Q: What surface of the target, the bacterial protein FlgN, does this nanobody cover? Here are the sequences.

Target: MRKSAWEKTQEEILKERAEVLGRAGEALAAALSELDRIDRLIVESMRTAGESPGREALAEINGEIRRYNRAREYAELRYYYLIVTREAMGIRRHKAVEEVYRIPPKRKYL

Starting binder: QLQLQESGPGLVKPSETLSLTCTVSGGSINLGTYAWGWIRQPPGKGLEWIGHIGVGESTYYNPSLENRVTISVDTSKNQFSLKLSSVTAADTAVYYCARDYVRFRGSVEILYRGQGTLVTVSS

Structure prediction before any mutation:
Amino acid sequence: MRKSAWEKTQEEILKERAEVLGRAGEALAAALSELDRIDRLIVESMRTAGESPGREALAEINGEIRRYNRAREYAELRYYYLIVTREAMGIRRHKAVEEVYRIPPKRKYL
Amino acid sequence: QLQLQESGPGLVKPSETLSLTCTVSGGSINLGTYAWGWIRQPPGKGLEWIGHIGVGESTYYNPSLENRVTISVDTSKNQFSLKLSSVTAADTAVYYCARDYVRFRGSVEILYRGQGTLVTVSS
């Protein structure tokens, strides 16, 4: 039984949409993994610097916090792209995304 | 040099409320990066995390204690406090205030604590 040109075109459209949604989800997951990586660096720097870090150690820790906050901004952008992508495909409820991909609050400098 | 100093009564009667204050000197309470909280160690036992207050003055408490614990902060005095209600002899412990770091995906990292103060619950 031979598929019509219409059916083949619909299959290609669905495949393309799934790929776009998959890439959007992967980008957000990678952005959130970067936040976790930076948190580990911050903790390591704080433990190395001790209870009364000097000026240079404080600057290093604040540099890491700045990178965390910039990575957080990027994660928010990727979250937005995922939501928009889902809505373009007719998905109107996003609670599962919120529960899996929670964006943490911004960190204040020391 | 950062210092965390516990203060409050060393003796509390059963059924009453244990109330402690932590005074922070040599640095400011920063709720946007650190959480500020309490741990305790009963005699001859391990450390028990009680809870902390962090960003947005959000509190998080050890589930085993949460119905009896209140932690609050006064940034203008650079102090935070613990109230533990309805105490019994089991609440006798050395109490430490602490500065914690809460990882995005995880554990509370206790980075610094005070010297501790013994609170005895006794008639």
């Amino acid at each position: 039984m031979r598929k019509s040109a219409w059916e083949k075109t619909q299959e290609e459209i669905l495949k393309e949409r799934a790929e776009v949604l998959g890439r959007a989800g992967e980008a957000l997951a990678a952005a959130l993994s970067e936040l976790d990586r930076i948190d580990r660096l911050i903790v390591e720097s704080m433990r190395t610097a001790g209870e009364s870090p000097g000026r240079e150690a404080l600057a290093e820790i604040n540099g890491e916090i700045r990178r965390y906050n910039r990575a957080r901004e990027y994660a928010e952008l990727r979250y937005y792209y995922l939501i928009v992508t889902r809505e373009a495909m007719g998905i109107r409820r996003h609670k599962a995304v919120e529960e899996v991909y929670r964006i943490p609050p911004k960190r204040k400098y020391l | 040099q950062l210092q965390l100093q516990e203060s409050g009564p060393g003796l509390v009667k059963p059924s009453e409320t244990l109330s402690l204050t932590c005074t922070v000197s040599g640095g400011s309470i920063n709720l946007g990066t650190y959480a500020w909280g309490w741990i305790r160690q009963p005699p001859g036992k391990g450390l028990e995390w009680i809870g902390h207050i962090g960003v947005g003055e959000s509190t998080y408490y050890n589930p085993s204690l949460e119905n009896r614990v209140t932690i609050s902060v006064d940034t203008s005095k650079n102090q935070f406090s613990l109230k533990l209600s309805s105490v019994t002899a089991a609440d006798t412990a050395v109490y430490y205030c602490a500065r914690d770091y809460v990882r995005f995906r995880g554990s509370v990292e206790i980075l610094y604590r005070g010297q501790g103060t013994l609170v005895t619950v006794s008639s």

A: It covers a helical face, roughly target Leu32 to Arg47, the loop at Glu51, and the tail from Pro104 to Leu110. The binder's CDR3 loop lies along the helix, while CDR1 meets the tail. Numbering is sequential along each chain, not by an antibody scheme. All structures and binding changes here are computed, not measured.

Q: As a first step, does the binder substitution G32D reduce binding to the target?

A: No, predicted binding holds. In CDR1, Gly32 makes a backbone hydrogen bond with target Lys108. Asp32 forms a salt bridge with that lysine instead, but binder Asn30 and Thr33 lose their hydrogen bonds to the tail. The trade seems even, and the starting design stays.

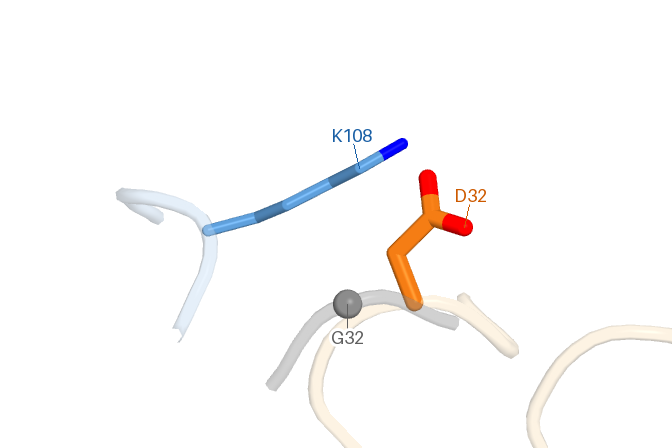
G32D beside target Lys108, with the old side chain gray, the new one orange and the target's residues blue. Here and below, any dashes link polar atoms that lie close in one sampled model; the text counts only contacts that most of the models share.

Q: Does R103T strengthen how the binder holds onto the target?

A: Yes, it strengthens predicted binding. In CDR3, Arg103 pairs with target Asp36 but also sits near the positive Arg40. Thr103 simply rests against target Asp39, and relief from repulsion may outweigh the lost salt bridge. This becomes the best design so far.

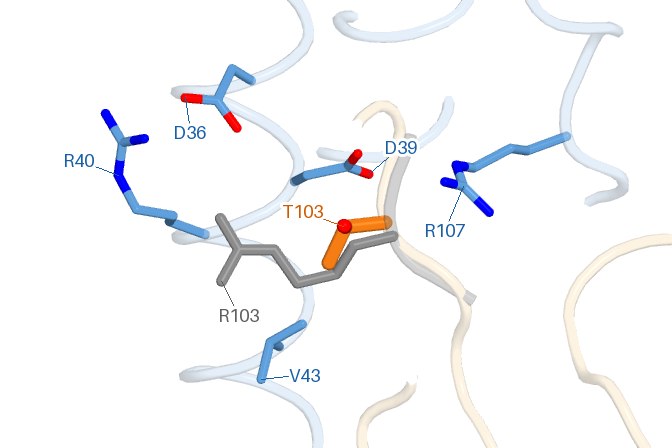
R103T among target Asp36, Asp39, Arg40 and Val43.

Q: Would G32W+V102D likely compromise the binder's hold?

A: Yes, likely compromising it severely. Binder Gly32 and Val102 bond through their backbones to target Lys108 and Arg107, respectively. The variant cannot be placed reliably, so neither the added bulk nor the charge can be singled out.

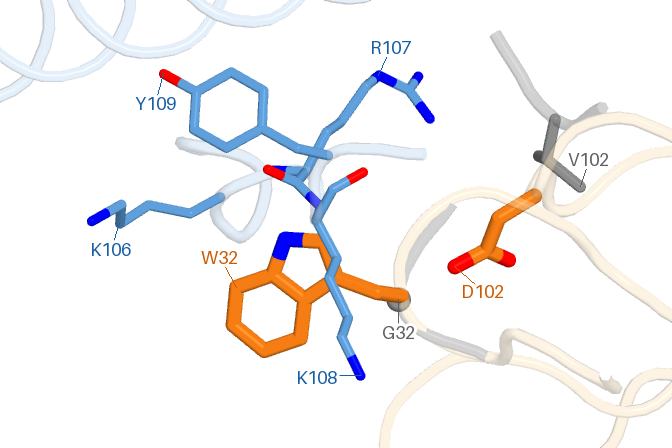
G32W+V102D laid onto the earlier pose, near target Arg107 and Lys108.

Q: True or false: N30P would cost the binder some binding.

A: True, predicted binding is lost. Binder Asn30 hydrogen-bonds to the backbone of target Tyr109, whereas Pro30 makes no lasting contact. Binder Gly32 and Thr33 also lose tail contacts, suggesting that rigid proline unsettles CDR1.

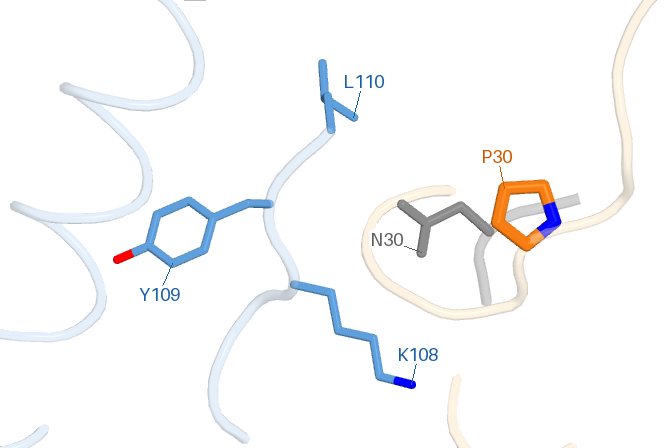
N30P near target Lys108, Tyr109 and Leu110.

Q: Does Y101D+T103N reduce binding?

A: Yes, predicted binding falls sharply. Binder Tyr101 hydrogen-bonds to target Asp39 and Arg107 and covers Ile42, Val43 and Met46. Aspartate would plausibly suit that greasy patch poorly, but binder Thr103 changes too, and no dependable pose emerges.

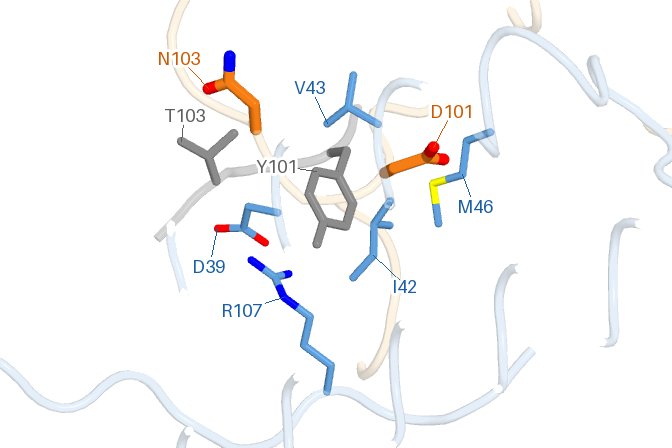
Y101D+T103N laid onto the earlier pose, by target Asp39, Ile42, Val43 and Met46.

Q: Does D100F+R105F strengthen the hold?

A: Yes, greatly, in the prediction. Binder Arg105 leans on target Asp36; Phe105 lies across both Ser33 and Asp36. Binder residues 103 to 105 all gain hydrogen bonds to that aspartate, and binder Thr33 gains one to target Arg107. Position 100 has no persistent target contact before or after, though it could shape CDR3, so the credit stays with the pair. Both join the best design so far.

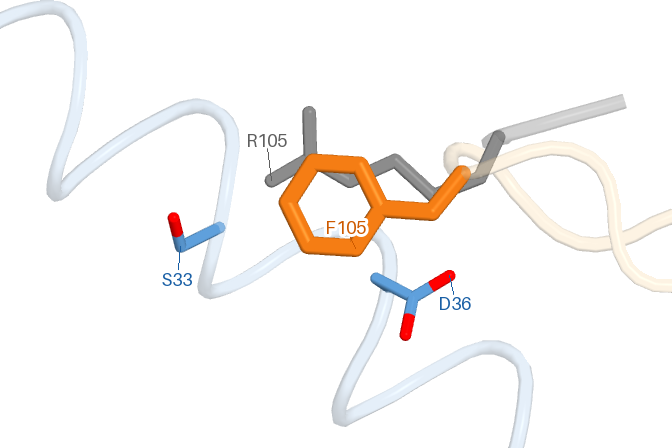
R105F beside target Ser33 and Asp36.

Q: Would T33Y+F104T likely compromise the hold?

A: Yes, it would likely weaken. Binder Tyr33 lies along the tail and bonds to target Tyr109, but Thr33's bonds to target Arg107 and Lys108 go, as does binder Gly32's backbone bond. Binder Thr104 gives up the ring's contact with target Leu32 and adds side-chain bonds to Asp39 and Tyr68. Either substitution could be responsible.

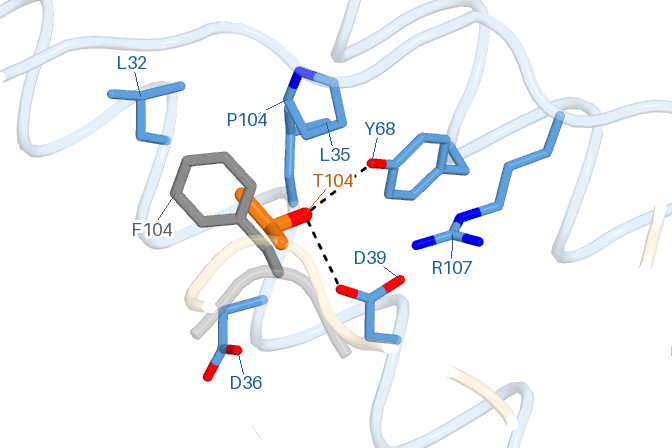
F104T among target Leu32, Leu35, Asp39 and Tyr68.

Q: True or false: G32D would cost the best design so far some binding.

A: False; predicted binding is retained. Binder Asp32 again swaps a backbone bond for a salt bridge with target Lys108, while binder Thr33 loses its bonds to the tail. With no clear gain, Gly32 stays.

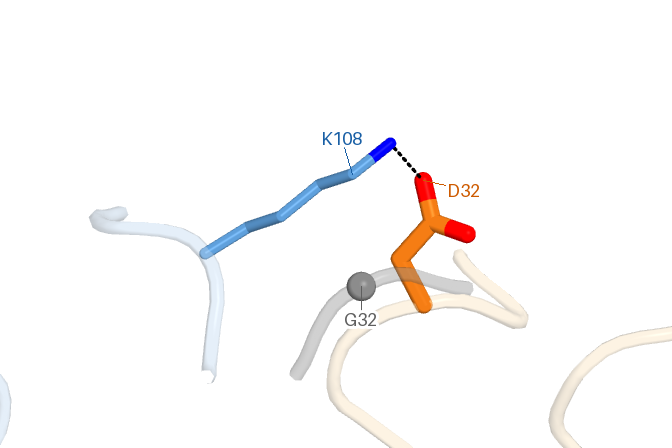
G32D next to target Lys108.

Q: Does T103N alone reduce binding?

A: Yes, a steep drop is predicted. Binder Thr103 bonds to target Asp36 and touches Asp39, while the asparagine variant finds no convincing placement. Both residues are small and polar, so threonine's branched shape may matter.

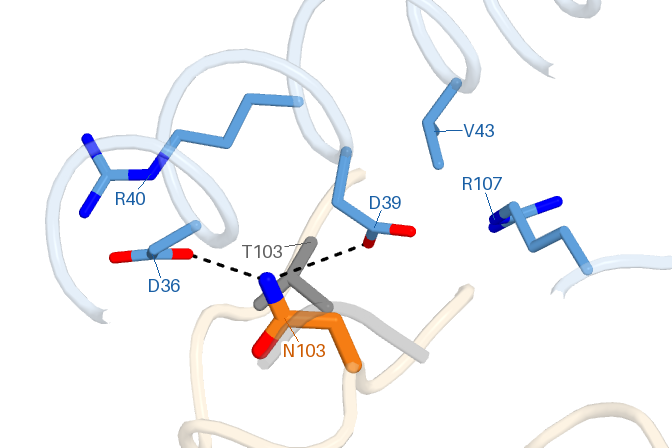
T103N near target Asp36, Asp39 and Arg40.

Q: Does T33L+F104N strengthen the hold?

A: No, modelled binding gets far weaker. Leucine lacks the hydroxyl that binder Thr33 offers the backbone of target Lys108, and asparagine lacks the ring that binder Phe104 sets against target Leu32 and Leu35. The new arrangement is too uncertain to show which matters more.

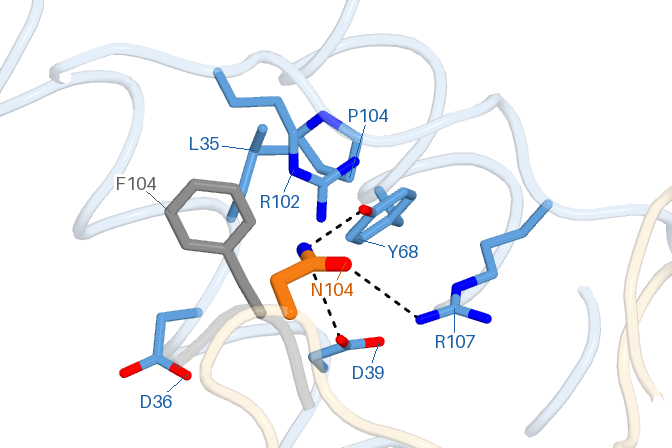
F104N among target Leu35, Asp36, Asp39 and Tyr68.

Q: Would E109M+I110L likely compromise the hold?

A: Yes, likely by a lot. In CDR3, Glu109 forms salt bridges with target Arg40 and Arg47; Met109 keeps only the contact with target Val43. Binder residue 110 also loses its backbone bond to target Arg47. Lost charge pairing is a plausible cause, though this step does not isolate it.

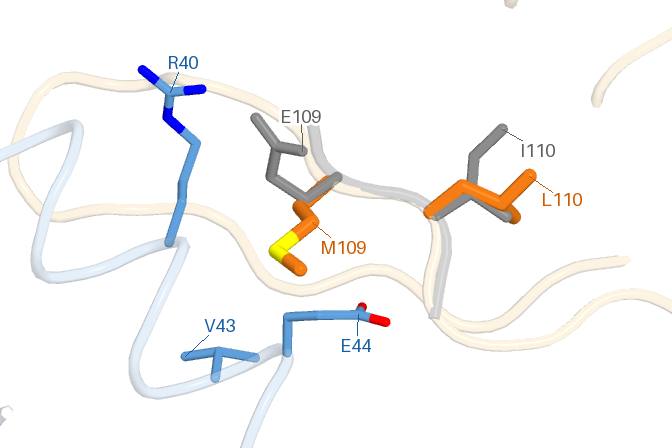
E109M+I110L, with the old binder laid onto the new pose, near target Arg40, Val43 and Glu44.

Q: True or false: Y101M+T103K would cost the binder some binding.

A: True, much of the predicted binding is lost. Methionine cannot reproduce binder Tyr101's hydrogen bonds to target Asp39 and Arg107, and lysine may return positive charge to the vicinity of target Arg40. Without a trustworthy pose, both explanations are inferences.

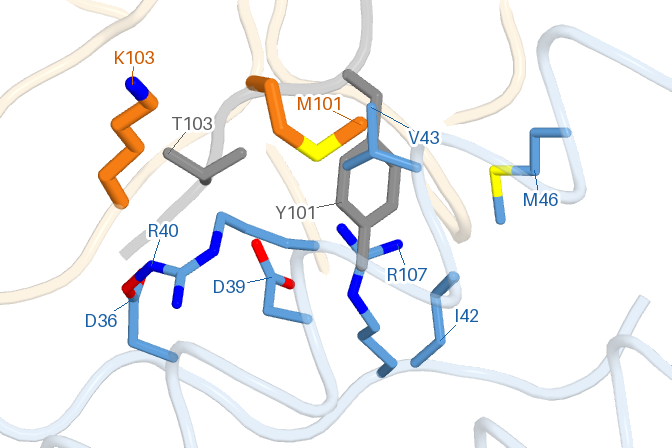
Y101M+T103K among target Asp36, Asp39, Arg40 and Arg107.

Q: Does Y101K+Y112F reduce binding?

A: Yes, heavily, by the prediction. Binder Tyr101 loses its ring, and binder Tyr112, which touches target Glu51, loses its hydroxyl. The new contacts are unresolved. Every replacement of Tyr101 so far fares badly, though always alongside another substitution.

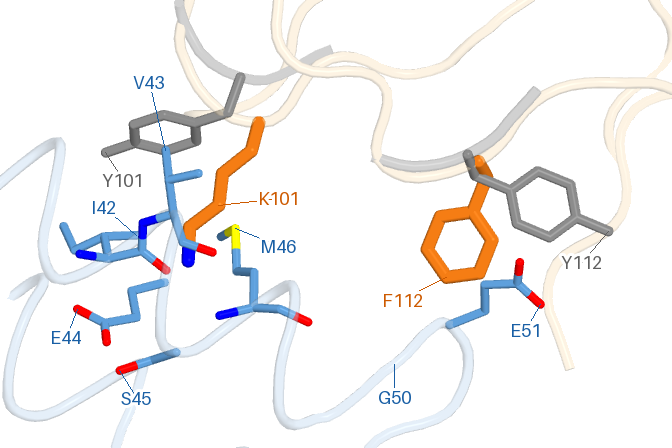
Y101K+Y112F laid onto the earlier pose, by target Ile42, Val43, Met46 and Glu51.

Q: Does G32D+F105L strengthen the hold?

A: No, computed binding gets weaker. Binder Asp32 pairs with target Lys108 as binder Thr33 loses its tail bonds. Binder Leu105 still touches target Asp36, but loses the backbone bond to it and the contact with Ser33. Since G32D alone is neutral in this design, F105L is the likelier cause.

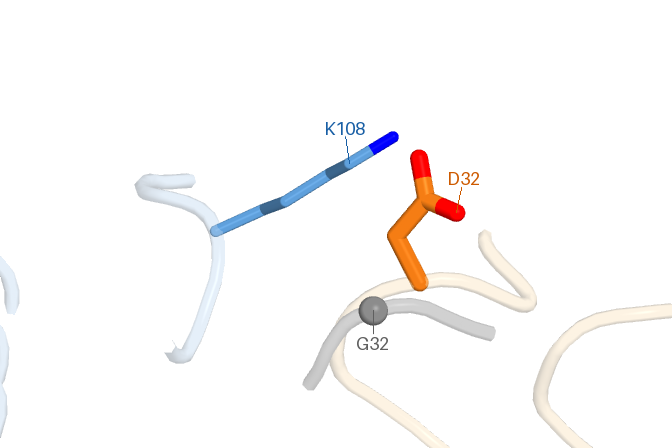
G32D alongside target Lys108.

Q: Would F104T+I110L likely compromise the hold?

A: Unlikely; the hold is predicted to tighten. Binder Thr104 keeps Phe104's contacts with target Leu35, Asp36 and Pro104 and adds a side-chain bond to Asp39, while binder Phe105 takes over target Leu32. Some hydrogen bonds to target Asp36 go. Binder Leu110 retains the backbone bond to target Arg47.

Both substitutions join the best design so far, with neither isolated as the cause. Their success together points toward T33Y and E109M as the trouble in the earlier pairs.

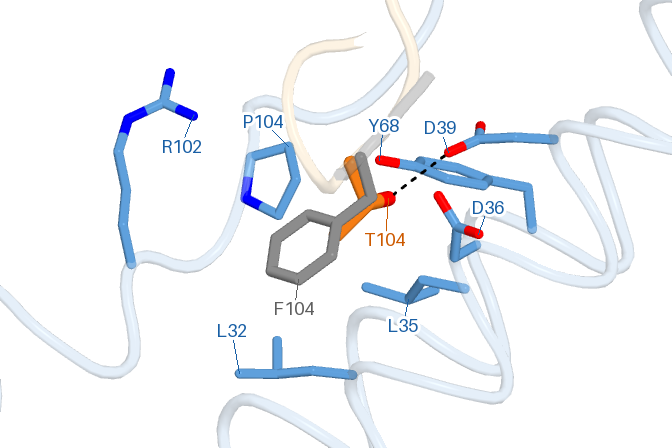
F104T among target Leu32, Leu35, Asp36, Asp39 and Pro104.

Q: True or false: G32D would cost this design some binding.

A: True, predicted binding is lost. Binder Asp32 touches target Lys108, but this time no salt bridge replaces glycine's backbone bond. That may explain the drop, despite a new bond from binder Thr104 to target Tyr68.

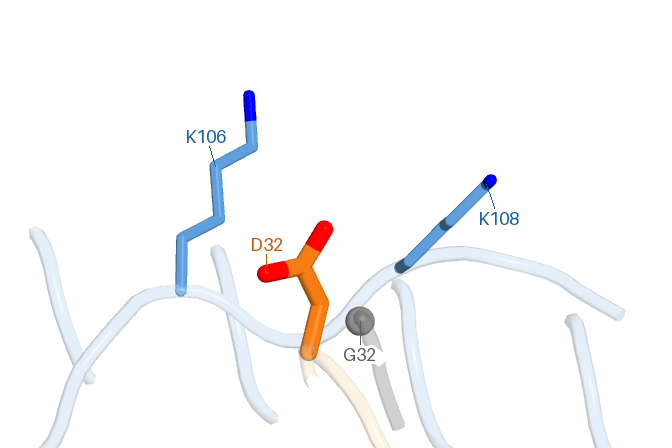
G32D near target Lys106 and Lys108.

Q: Does T103E reduce binding?

A: Yes, a large loss is expected. Binder Thr103 rests on target Asp39, with Asp36 nearby. Those acids would probably repel glutamate, although the variant yields no reliable structure to confirm it.

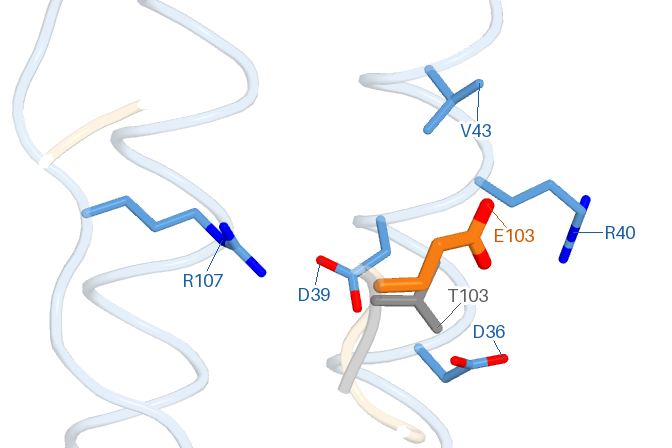
T103E laid onto the earlier pose, near target Asp36, Asp39 and Arg40.

Q: Does Y34R strengthen the hold?

A: No, predicted binding gets much weaker. In CDR1, Tyr34 nestles against target Met46 and Leu110, linking helix and tail. Where the variant sits is unclear, but charged arginine seems a poor match for those hydrophobic partners.

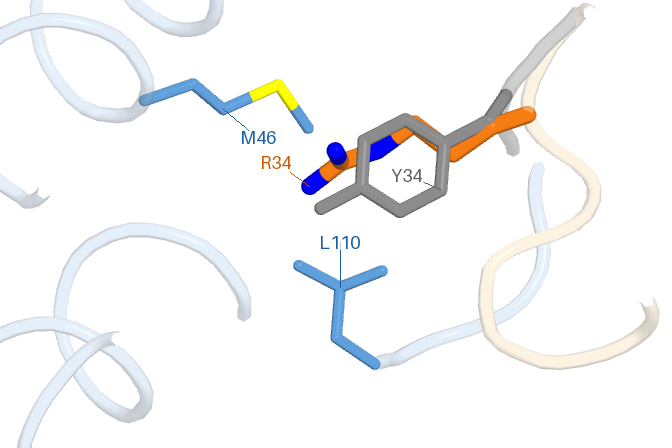
Y34R laid onto the earlier pose, beside target Met46 and Leu110.

Q: Which design ranks best overall?

A: The one carrying D100F+R103T+F104T+R105F+I110L. It is predicted to bind far better than the start, with a confidently modelled interface.

Its sequence: QLQLQESGPGLVKPSETLSLTCTVSGGSINLGTYAWGWIRQPPGKGLEWIGHIGVGESTYYNPSLENRVTISVDTSKNQFSLKLSSVTAADTAVYYCARFYVTTFGSVELLYRGQGTLVTVSS

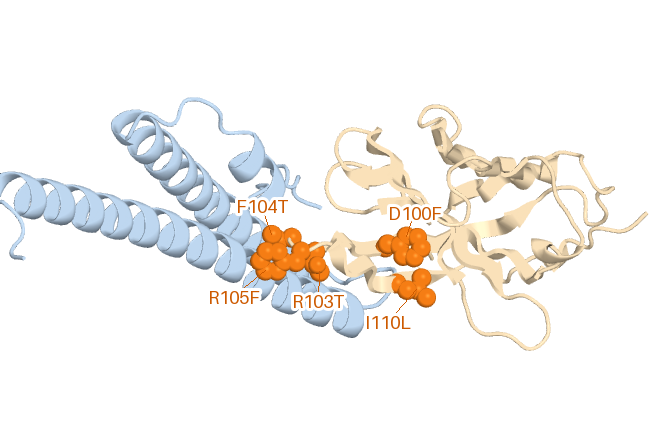
The whole final complex, with the target pale blue, the binder pale orange and side chains that differ from the start as orange spheres.

Q: What does this target want from a binder?

A: The predictions favor gripping helix and tail together. Binder Tyr101 and Tyr34 span both, laying aromatic rings on the hydrophobic surface around target Met46. Along the helix, they favor binder Thr103 against target Asp39, binder Phe105 over target Leu32, Ser33 and Asp36, and binder Glu109 opposite target Arg47. Binder Thr104, which bonds to target Asp39, is favored together with I110L, as is Phe100 together with R105F. Along the tail, they favor keeping binder Asn30, Gly32, Thr33 and Val102, in a region held largely by hydrogen bonds involving the backbone.

Single substitutions argue against binder Pro30, Arg34, and arginine, asparagine or glutamate at 103, while Asp32 is neutral at best. Paired substitutions argue, less directly, against bulk at binder positions 32 and 33, an acid at 102, and giving up Tyr101, Phe105 or Glu109.